# Nanobody design against FlhA

This site on the flagellar biosynthesis protein FlhA of Roseburia intestinalis poses a mixed chemical problem. Its helices and strands place hydrophobic side chains beside glutamates, glutamines and exposed backbone, so a binder has to cover the greasy patches without leaving buried polar groups unpaired.

Target sequence: MTEYVRQSLKKAISSKYFPANETTSVITLDPKVEQEIMASVKQTEQGAYLTLDPETTKAIMNSVQNEVTKLENMGKTPIVITSPIVRMYFKKLTEDYFKDLIVVSYNEIESNVELQSVGIISRDGDK

Starting nanobody: DVQLVESGGGLVQPGGSLRLSCAASESIDGLYAMAWYRQGPGEQRELVAVIDYFGILDYADSVKGRFTISRDNAKNMVYLLMSNLRPEDTAVYYCNRLFFRPWGQGTQVTVSS

Predicted complex (target, then binder):
């Protein structure tokens, strides 16, 4: 992918989901969740897969459901912002259960975009 | 909302150095990416430097090799070490979560002989 094609994709993503002159409500990942996802990645000859334990997976998925419901009740499209290294794994983790969930890494967003976090995906949400 | 207070700006000669500090009112462990922005006279705010939770760094082309962003999560601090300063670096510098509002008051950096 050439540099100008990569820049065009960034503009397309930003214009579609992050309108100029507006603050967009988004969901973010707790750094601990990002850490657990990355720690669970196993590389094989057939590719990479996640080895998250069932309790952790369930906690993350319940948290995703809660935050998605919150945005939907506000009449807003559920969008999750992640770090670049986590994005594909989080999308793979959630895509079968949350087919409409939009997952974007912060390096895919134009620098002039403004965001407001309305929720954090975590396994320790109630503390 | 996390309150962020910038400091460390001042008047400096071309080629000089400054270290900017950003103090957070709450723990920044829950914040995956922190950034410095700047806004020069009559210009729009631009992204200068990013540090994410994993310690991955990114810089605007205009400051690469001269500026260094860092974070100290134990002290709830983010820093911007600026070296070899130029007149075009004159701006109000702001620290924030990457892409998020509100912004603080900022700290003025003026590079002039």
């Amino acid at each position: 992918m050439t540099e100008y094609v990569r820049q065009s994709l960034k503009k397309a993503i930003s214009s579609k989901y992050f309108p100029a002159n507006e603050t967009t409500s988004v969901i973010t990942l707790d750094p601990k969740v990002e850490q657990e996802i990355m720690a669970s990645v196993k590389q094989t000859e057939q590719g990479a897969y996640l080895t998250l334990d069932p309790e952790t997976t369930k906690a993350i998925m319940n948290s995703v459901q809660n935050e998605v419901t919150k945005l939907e009740n506000m009449g807003k499209t559920p969008i999750v912002i992640t770090s670049p290294i986590v994005r594909m794994y989080f999308k793979k983790l959630t895509e079968d259960y949350f087919k409409d969930l939009i997952v974007v890494s912060y390096n895919e967003i134009e620098s002039n975009v403004e965001l407001q976090s309305v929720g954090i995906i975590s396994r320790d949400g109630d503390k | 909302d996390v309150q962020l207070v910038e400091s460390g700006g001042g008047l400096v000669q071309p080629g000089g150095s400054l270290r900017l500090s950003c103090a957070a009112s709450e723990s920044i462990d829950g914040l995956y990416a922190m950034a410095w922005y700047r806004q020069g006279p009559g210009e729009q705010r631009e992204l200068v430097a990013v540090i994410d939770y994993f310690g991955i760094l990114d810089y605007a082309d205009s400051v690469k090799g001269r500026f260094t962003i860092s974070r100290d999560n134990a002290k709830n601090m983010v820093y911007l070490l600026m070296s070899n300063l130029r007149p075009e670096d004159t701006a109000v510098y702001y620290c924030n979560r990457l892409f998020f509002r509100p912004w603080g008051q900022g700290t003025q950096v003026t590079v002039s002989s």

None of these binders was made or assayed; all structures and outcomes were computed. Numbering is sequential along each chain, not by an antibody scheme. Target residues, singly or in series, are preceded by "FlhA"; all others are the nanobody's.

## CDR2, CDR3 and their neighbors

Step 1 tried F54Y+R101N. F54 lay against FlhA E34, M38, S83, I85 and V86, while R101 hydrogen-bonded to FlhA T23. Predicted binding was essentially unchanged, and the starting design remained the current lead. Y54 kept only FlhA I85 and N101 merely grazed the surface, losses that the outcome did not reflect.

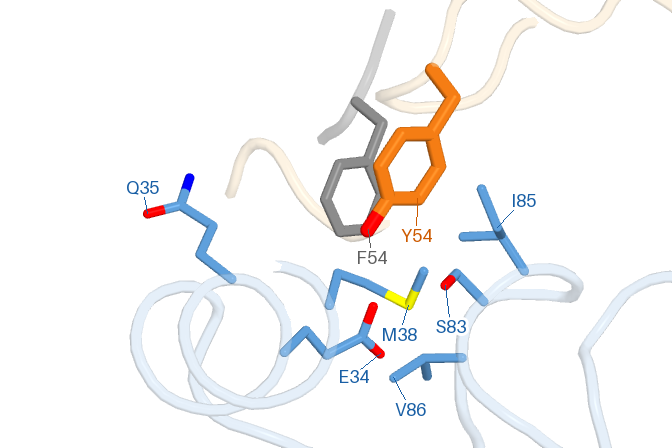
F54Y beside FlhA E34, M38, I85 and V86, with the old side chain gray, the new one orange and target residues blue. Dashes in these pictures mark polar contacts in a single prediction; only those that persist from model to model count as bonds in the text.

Step 2, F99Y, altered a ring that touched FlhA Y106, I109, S111 and L115, at a position paired with the FlhA L115 backbone. The modelled interaction got weaker. The variant could not be placed reliably; perhaps the added hydroxyl lacked room.

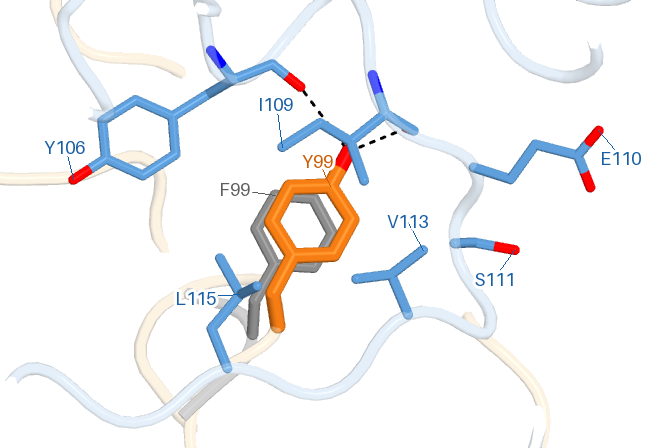
F99Y among FlhA Y106, I109, S111 and L115.

Step 3 combined Y32L+D52T+Y53N. Y32 rested on FlhA I81 and Y106, D52 hydrogen-bonded to FlhA Y106, and Y53 to FlhA Q35. Predicted binding was reduced. No dependable binding geometry emerged, and no single swap could be blamed.

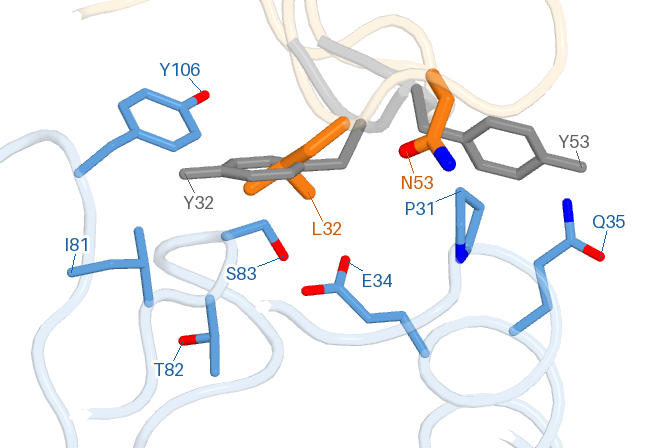
Y32L and Y53N near FlhA P31, Q35, I81 and Y106.

In step 4, Y53H+F99N replaced the rings contacting FlhA P31 and Q35 on one side and FlhA Y106, I109, S111 and L115 on the other. The modelled interaction got much stronger, making this the current lead. H53 hydrogen-bonded to FlhA E34, and N99 to the backbone of FlhA E110, S111 and V113, with the main-chain pairing intact. Satisfying these polar groups probably helped, though neither swap was isolated.

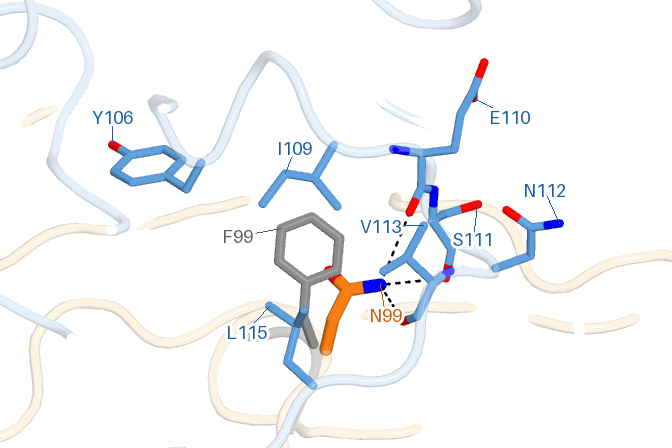
F99N beside FlhA E110, S111, V113 and L115.

Step 5 introduced L31P+N99H, where L31 had only brushed FlhA P31 and N99 had made those backbone bonds. The pair was predicted to stabilize the complex and was carried forward. The nanobody's P31 met FlhA T28 and I120. H99 bonded to the backbone of FlhA Y106 and V113 while contacting FlhA I109, S111 and L115. Histidine may have combined ring packing with hydrogen bonding, but the proline could also have contributed.

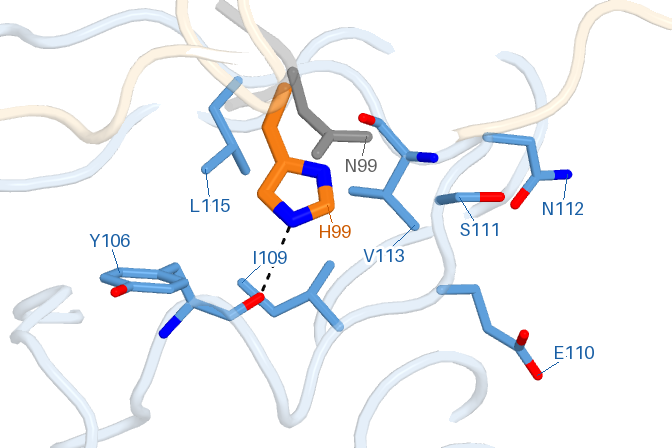
N99H among FlhA Y106, I109, V113 and L115.

## CDR1 and the polar contacts

Step 6 made the single swap Y32I, at a tyrosine that by then had no persistent target contact. Predicted binding stayed about level, and the swap was not kept. I32 reached FlhA I81, T82 and Y106, but the nanobody's P31 left FlhA T28 and I120, possibly cancelling the gain.

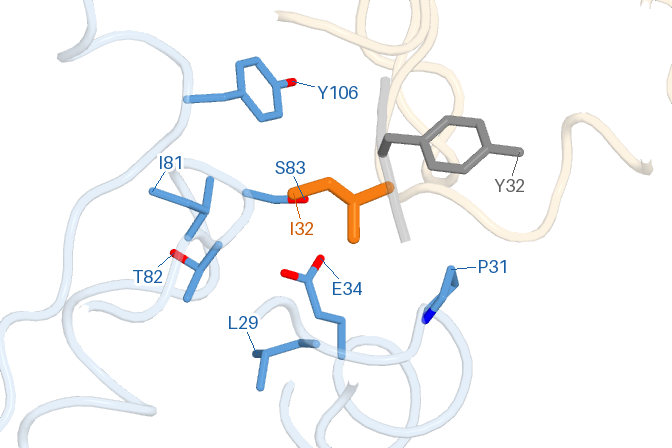
Y32I near FlhA I81, T82 and Y106.

Step 7, D52F+H53R, replaced the hydrogen-bond partners of FlhA Y106 and E34. Predicted binding was sharply reduced. R53 formed a salt bridge with FlhA E34, and F52 lay against FlhA P84, Y106 and N107. Losing the aspartate's hydrogen bond, or fitting in two larger side chains, may have outweighed these contacts.

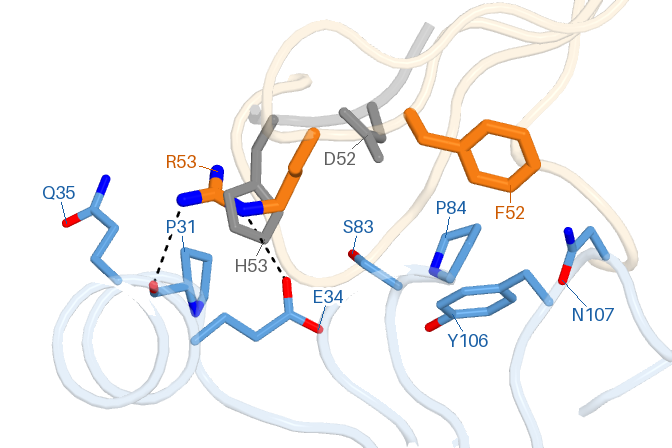
D52F+H53R beside FlhA E34, P84, Y106 and N107.

Step 8 tested D29S at a residue that only skimmed FlhA P31. The swap was predicted to destabilize the complex. S29 was equally peripheral, but the nanobody's P31 lost FlhA I120, suggesting an indirect effect on loop shape.

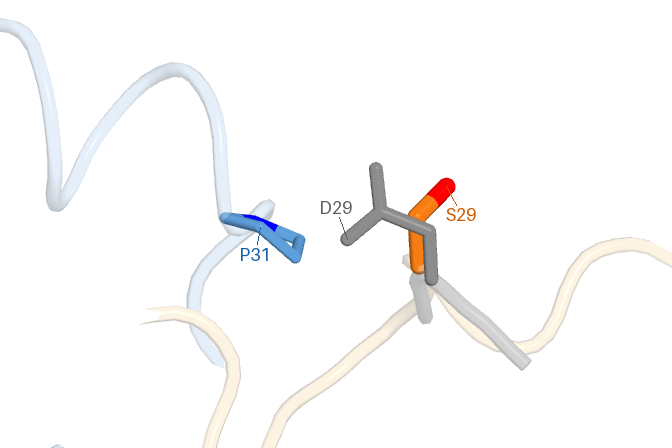
D29S near FlhA P31.

Step 9 paired H53Y+R101K. H53 had hydrogen-bonded to FlhA E34, and R101 now had a salt bridge with FlhA E114. The modelled interaction got much weaker. Y53 bonded to FlhA Q35 instead, and K101 touched FlhA E114 without the bridge. Giving up both bonds to glutamates was a plausible cause.

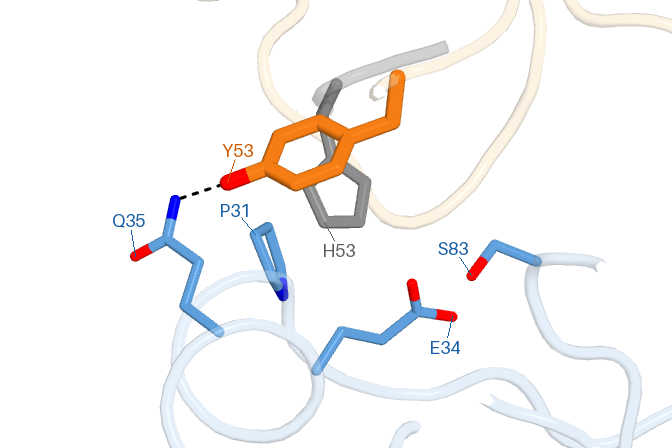
H53Y beside FlhA P31, E34 and Q35.

In step 10, R101Y alone replaced the arginine paired with FlhA E114. Predicted binding fell steeply. The variant had no trustworthy placement. Lost charge may have mattered, but asparagine had been tolerated in step 1, so the ring's bulk was also suspect.

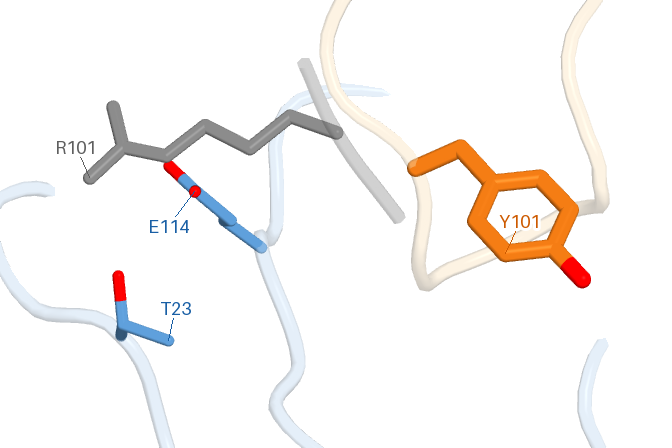
R101Y laid onto the earlier design's pose, near FlhA T23 and E114.

Step 11 rewrote CDR1 with D29S+G30N+P31F. D29 and G30 scarcely reached FlhA P31, while the nanobody's proline sat on FlhA T28 and I120. Predicted binding was improved, and all three swaps entered the current lead. The new residues hardly touched the target, but Y32 settled onto FlhA T28, I81 and Y106. The loop had probably rearranged, accommodating a D29S swap that was unfavorable alone.

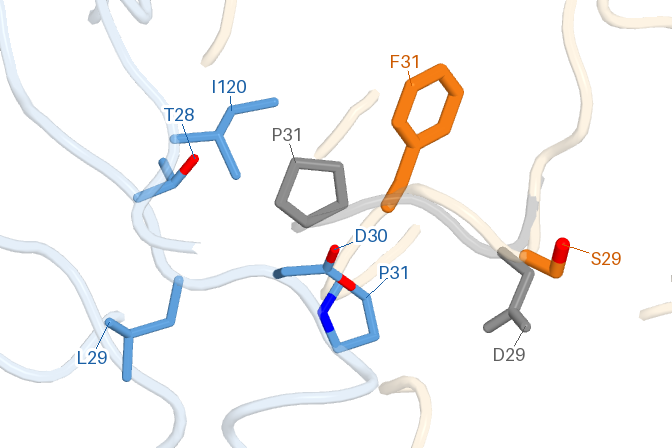
P31F and D29S near FlhA T28, P31 and I120.

## The helical patch and the strand face

Step 12 tried F54V+R97Q. F54 covered FlhA E34, Q35, M38, S83, I85 and V86, whereas R97 just grazed FlhA T28 and S117. The pair was predicted to destabilize the complex severely. Neither new residue held a contact, and neighboring H53 and I56 lost FlhA Q35 and I85, respectively. Valine was probably too short for this patch, although R97Q may have shared the blame.

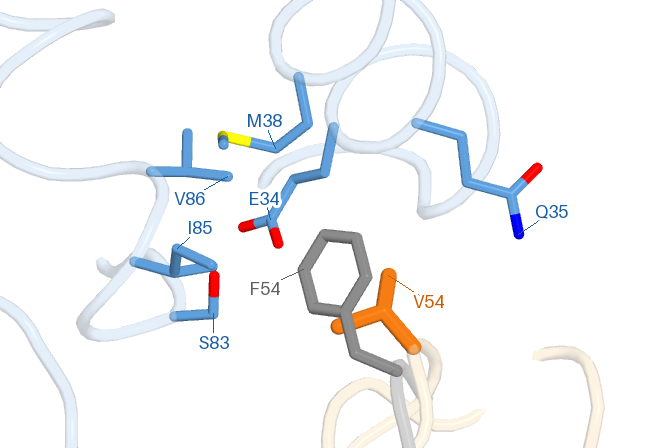
F54V beside FlhA M38, S83, I85 and V86.

Step 13, H53N+I56E, changed a histidine bonded to FlhA E34 and Q35 and an isoleucine resting on FlhA I85. The modelled interaction weakened. N53 barely reached FlhA P31 and E56 found no stable partner. Asparagine likely lacked the reach, and a carboxylate seemed ill suited to a hydrophobic contact.

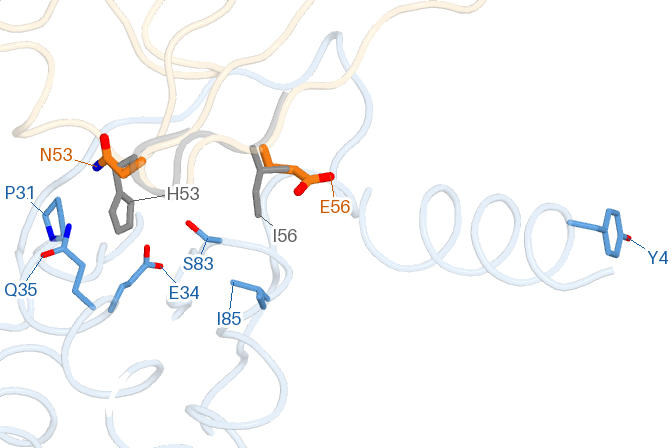
H53N+I56E near FlhA E34, Q35 and I85.

Step 14 combined I56M+Y59R+F100R. I56 touched FlhA I85, Y59 had no lasting contact, and F100 spanned FlhA V26, T28, L115, Q116 and S117. Predicted binding was greatly reduced. No reliable complex was obtained, so the cost of putting charge on the strand face remained a guess.

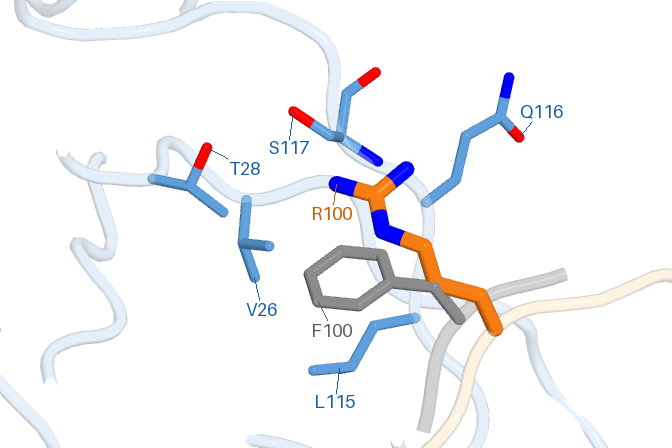
F100R laid onto the earlier design's pose, against FlhA V26, T28 and L115.

## Around FlhA Y106

Step 15 made Y32I+A33W, where Y32 contacted FlhA T28, I81 and Y106 and A33 lightly touched FlhA Y106. The modelled interaction became far weaker. W33 occupied FlhA I81, T82 and Y106, while I32 sat against FlhA L29, P31 and E34. The bulky indole may have forced the loop out of position.

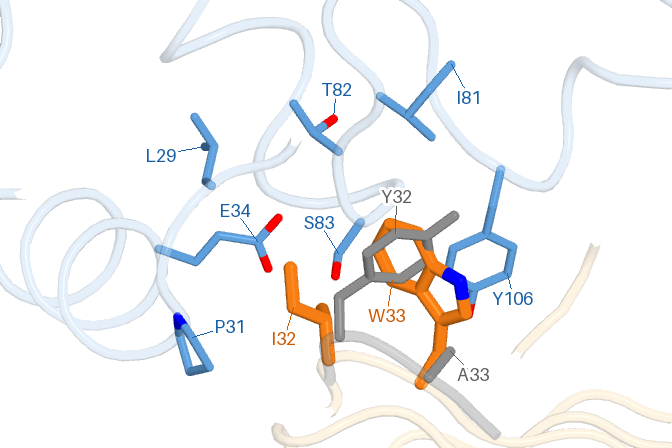
Y32I+A33W among FlhA L29, I81, T82 and Y106.

Step 16 tested D58L+H99N. D58 had no regular partner; H99 lay against FlhA I109, S111 and L115 and bonded to the FlhA V113 backbone. Predicted binding was reduced. L58 only brushed FlhA Y106 and N107, and N99 regained its earlier backbone bonds but lacked the FlhA I109 contact. This fitted a preference for histidine, though neither comparison with asparagine isolated it.

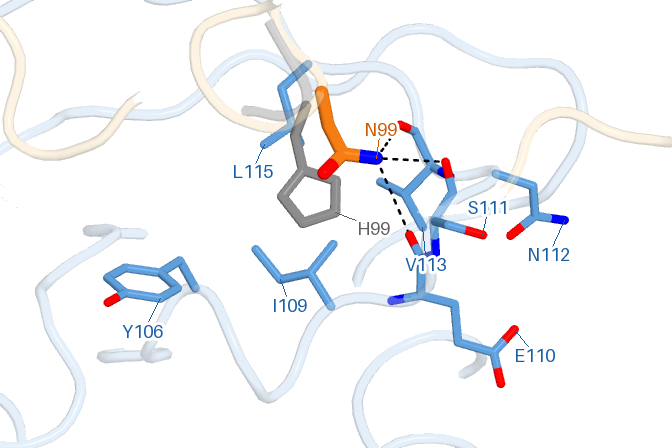
H99N beside FlhA I109, E110, S111 and V113.

Step 17 returned to Y32I alone, with Y32 resting on FlhA T28, I81 and Y106. The modelled interaction got stronger, and the swap was kept. I32 nestled among FlhA L29, E34, T82, S83 and Y106, and A33 closed onto FlhA Y106. The swap had been neutral in step 6, so its benefit apparently depended on the changes at positions 29 to 31. The result also implicated A33W in the loss at step 15.

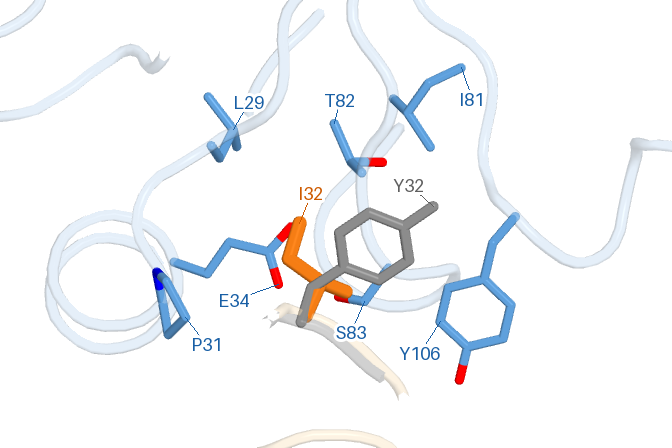
Y32I among FlhA L29, E34, T82, S83 and Y106.

## The whole interface

The best design carried D29S+G30N+L31F+Y32I+Y53H+F99H. Its interface was modelled with confidence, and predicted binding was greatly improved over the start.

Final sequence: DVQLVESGGGLVQPGGSLRLSCAASESISNFIAMAWYRQGPGEQRELVAVIDHFGILDYADSVKGRFTISRDNAKNMVYLLMSNLRPEDTAVYYCNRLHFRPWGQGTQVTVSS

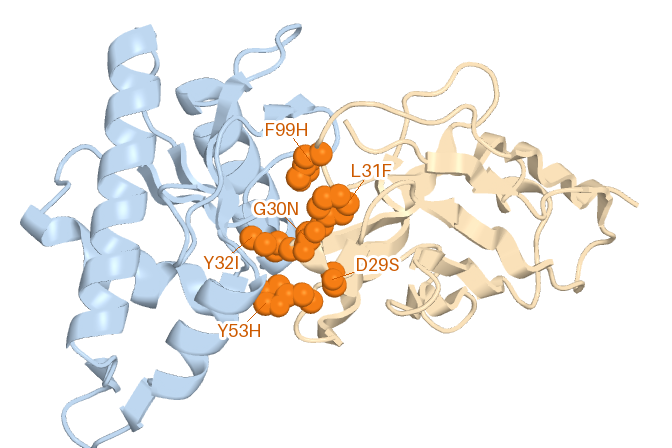
The final complex, with FlhA pale blue, the nanobody pale orange and side chains that differ from the start as orange spheres.

The predictions favored surrounding FlhA Y106 with a hydrogen-bonding D52, a small A33, and aliphatic L98 and I32, the last only in a suitable CDR1. On the helices, they favored H53 bonding to FlhA E34 and Q35, an aromatic ring at 54 and a hydrophobic residue at 56. In CDR3, they favored H99 for both packing and backbone hydrogen bonds, and retained F100 across the strands and R101 beside FlhA E114.

They argued against tryptophan at 33 and tyrosine at 99 or 101. Less certainly, because the swaps came in groups, they disfavored replacing D52 or H53, shrinking F54, and putting charge at 56 or 100.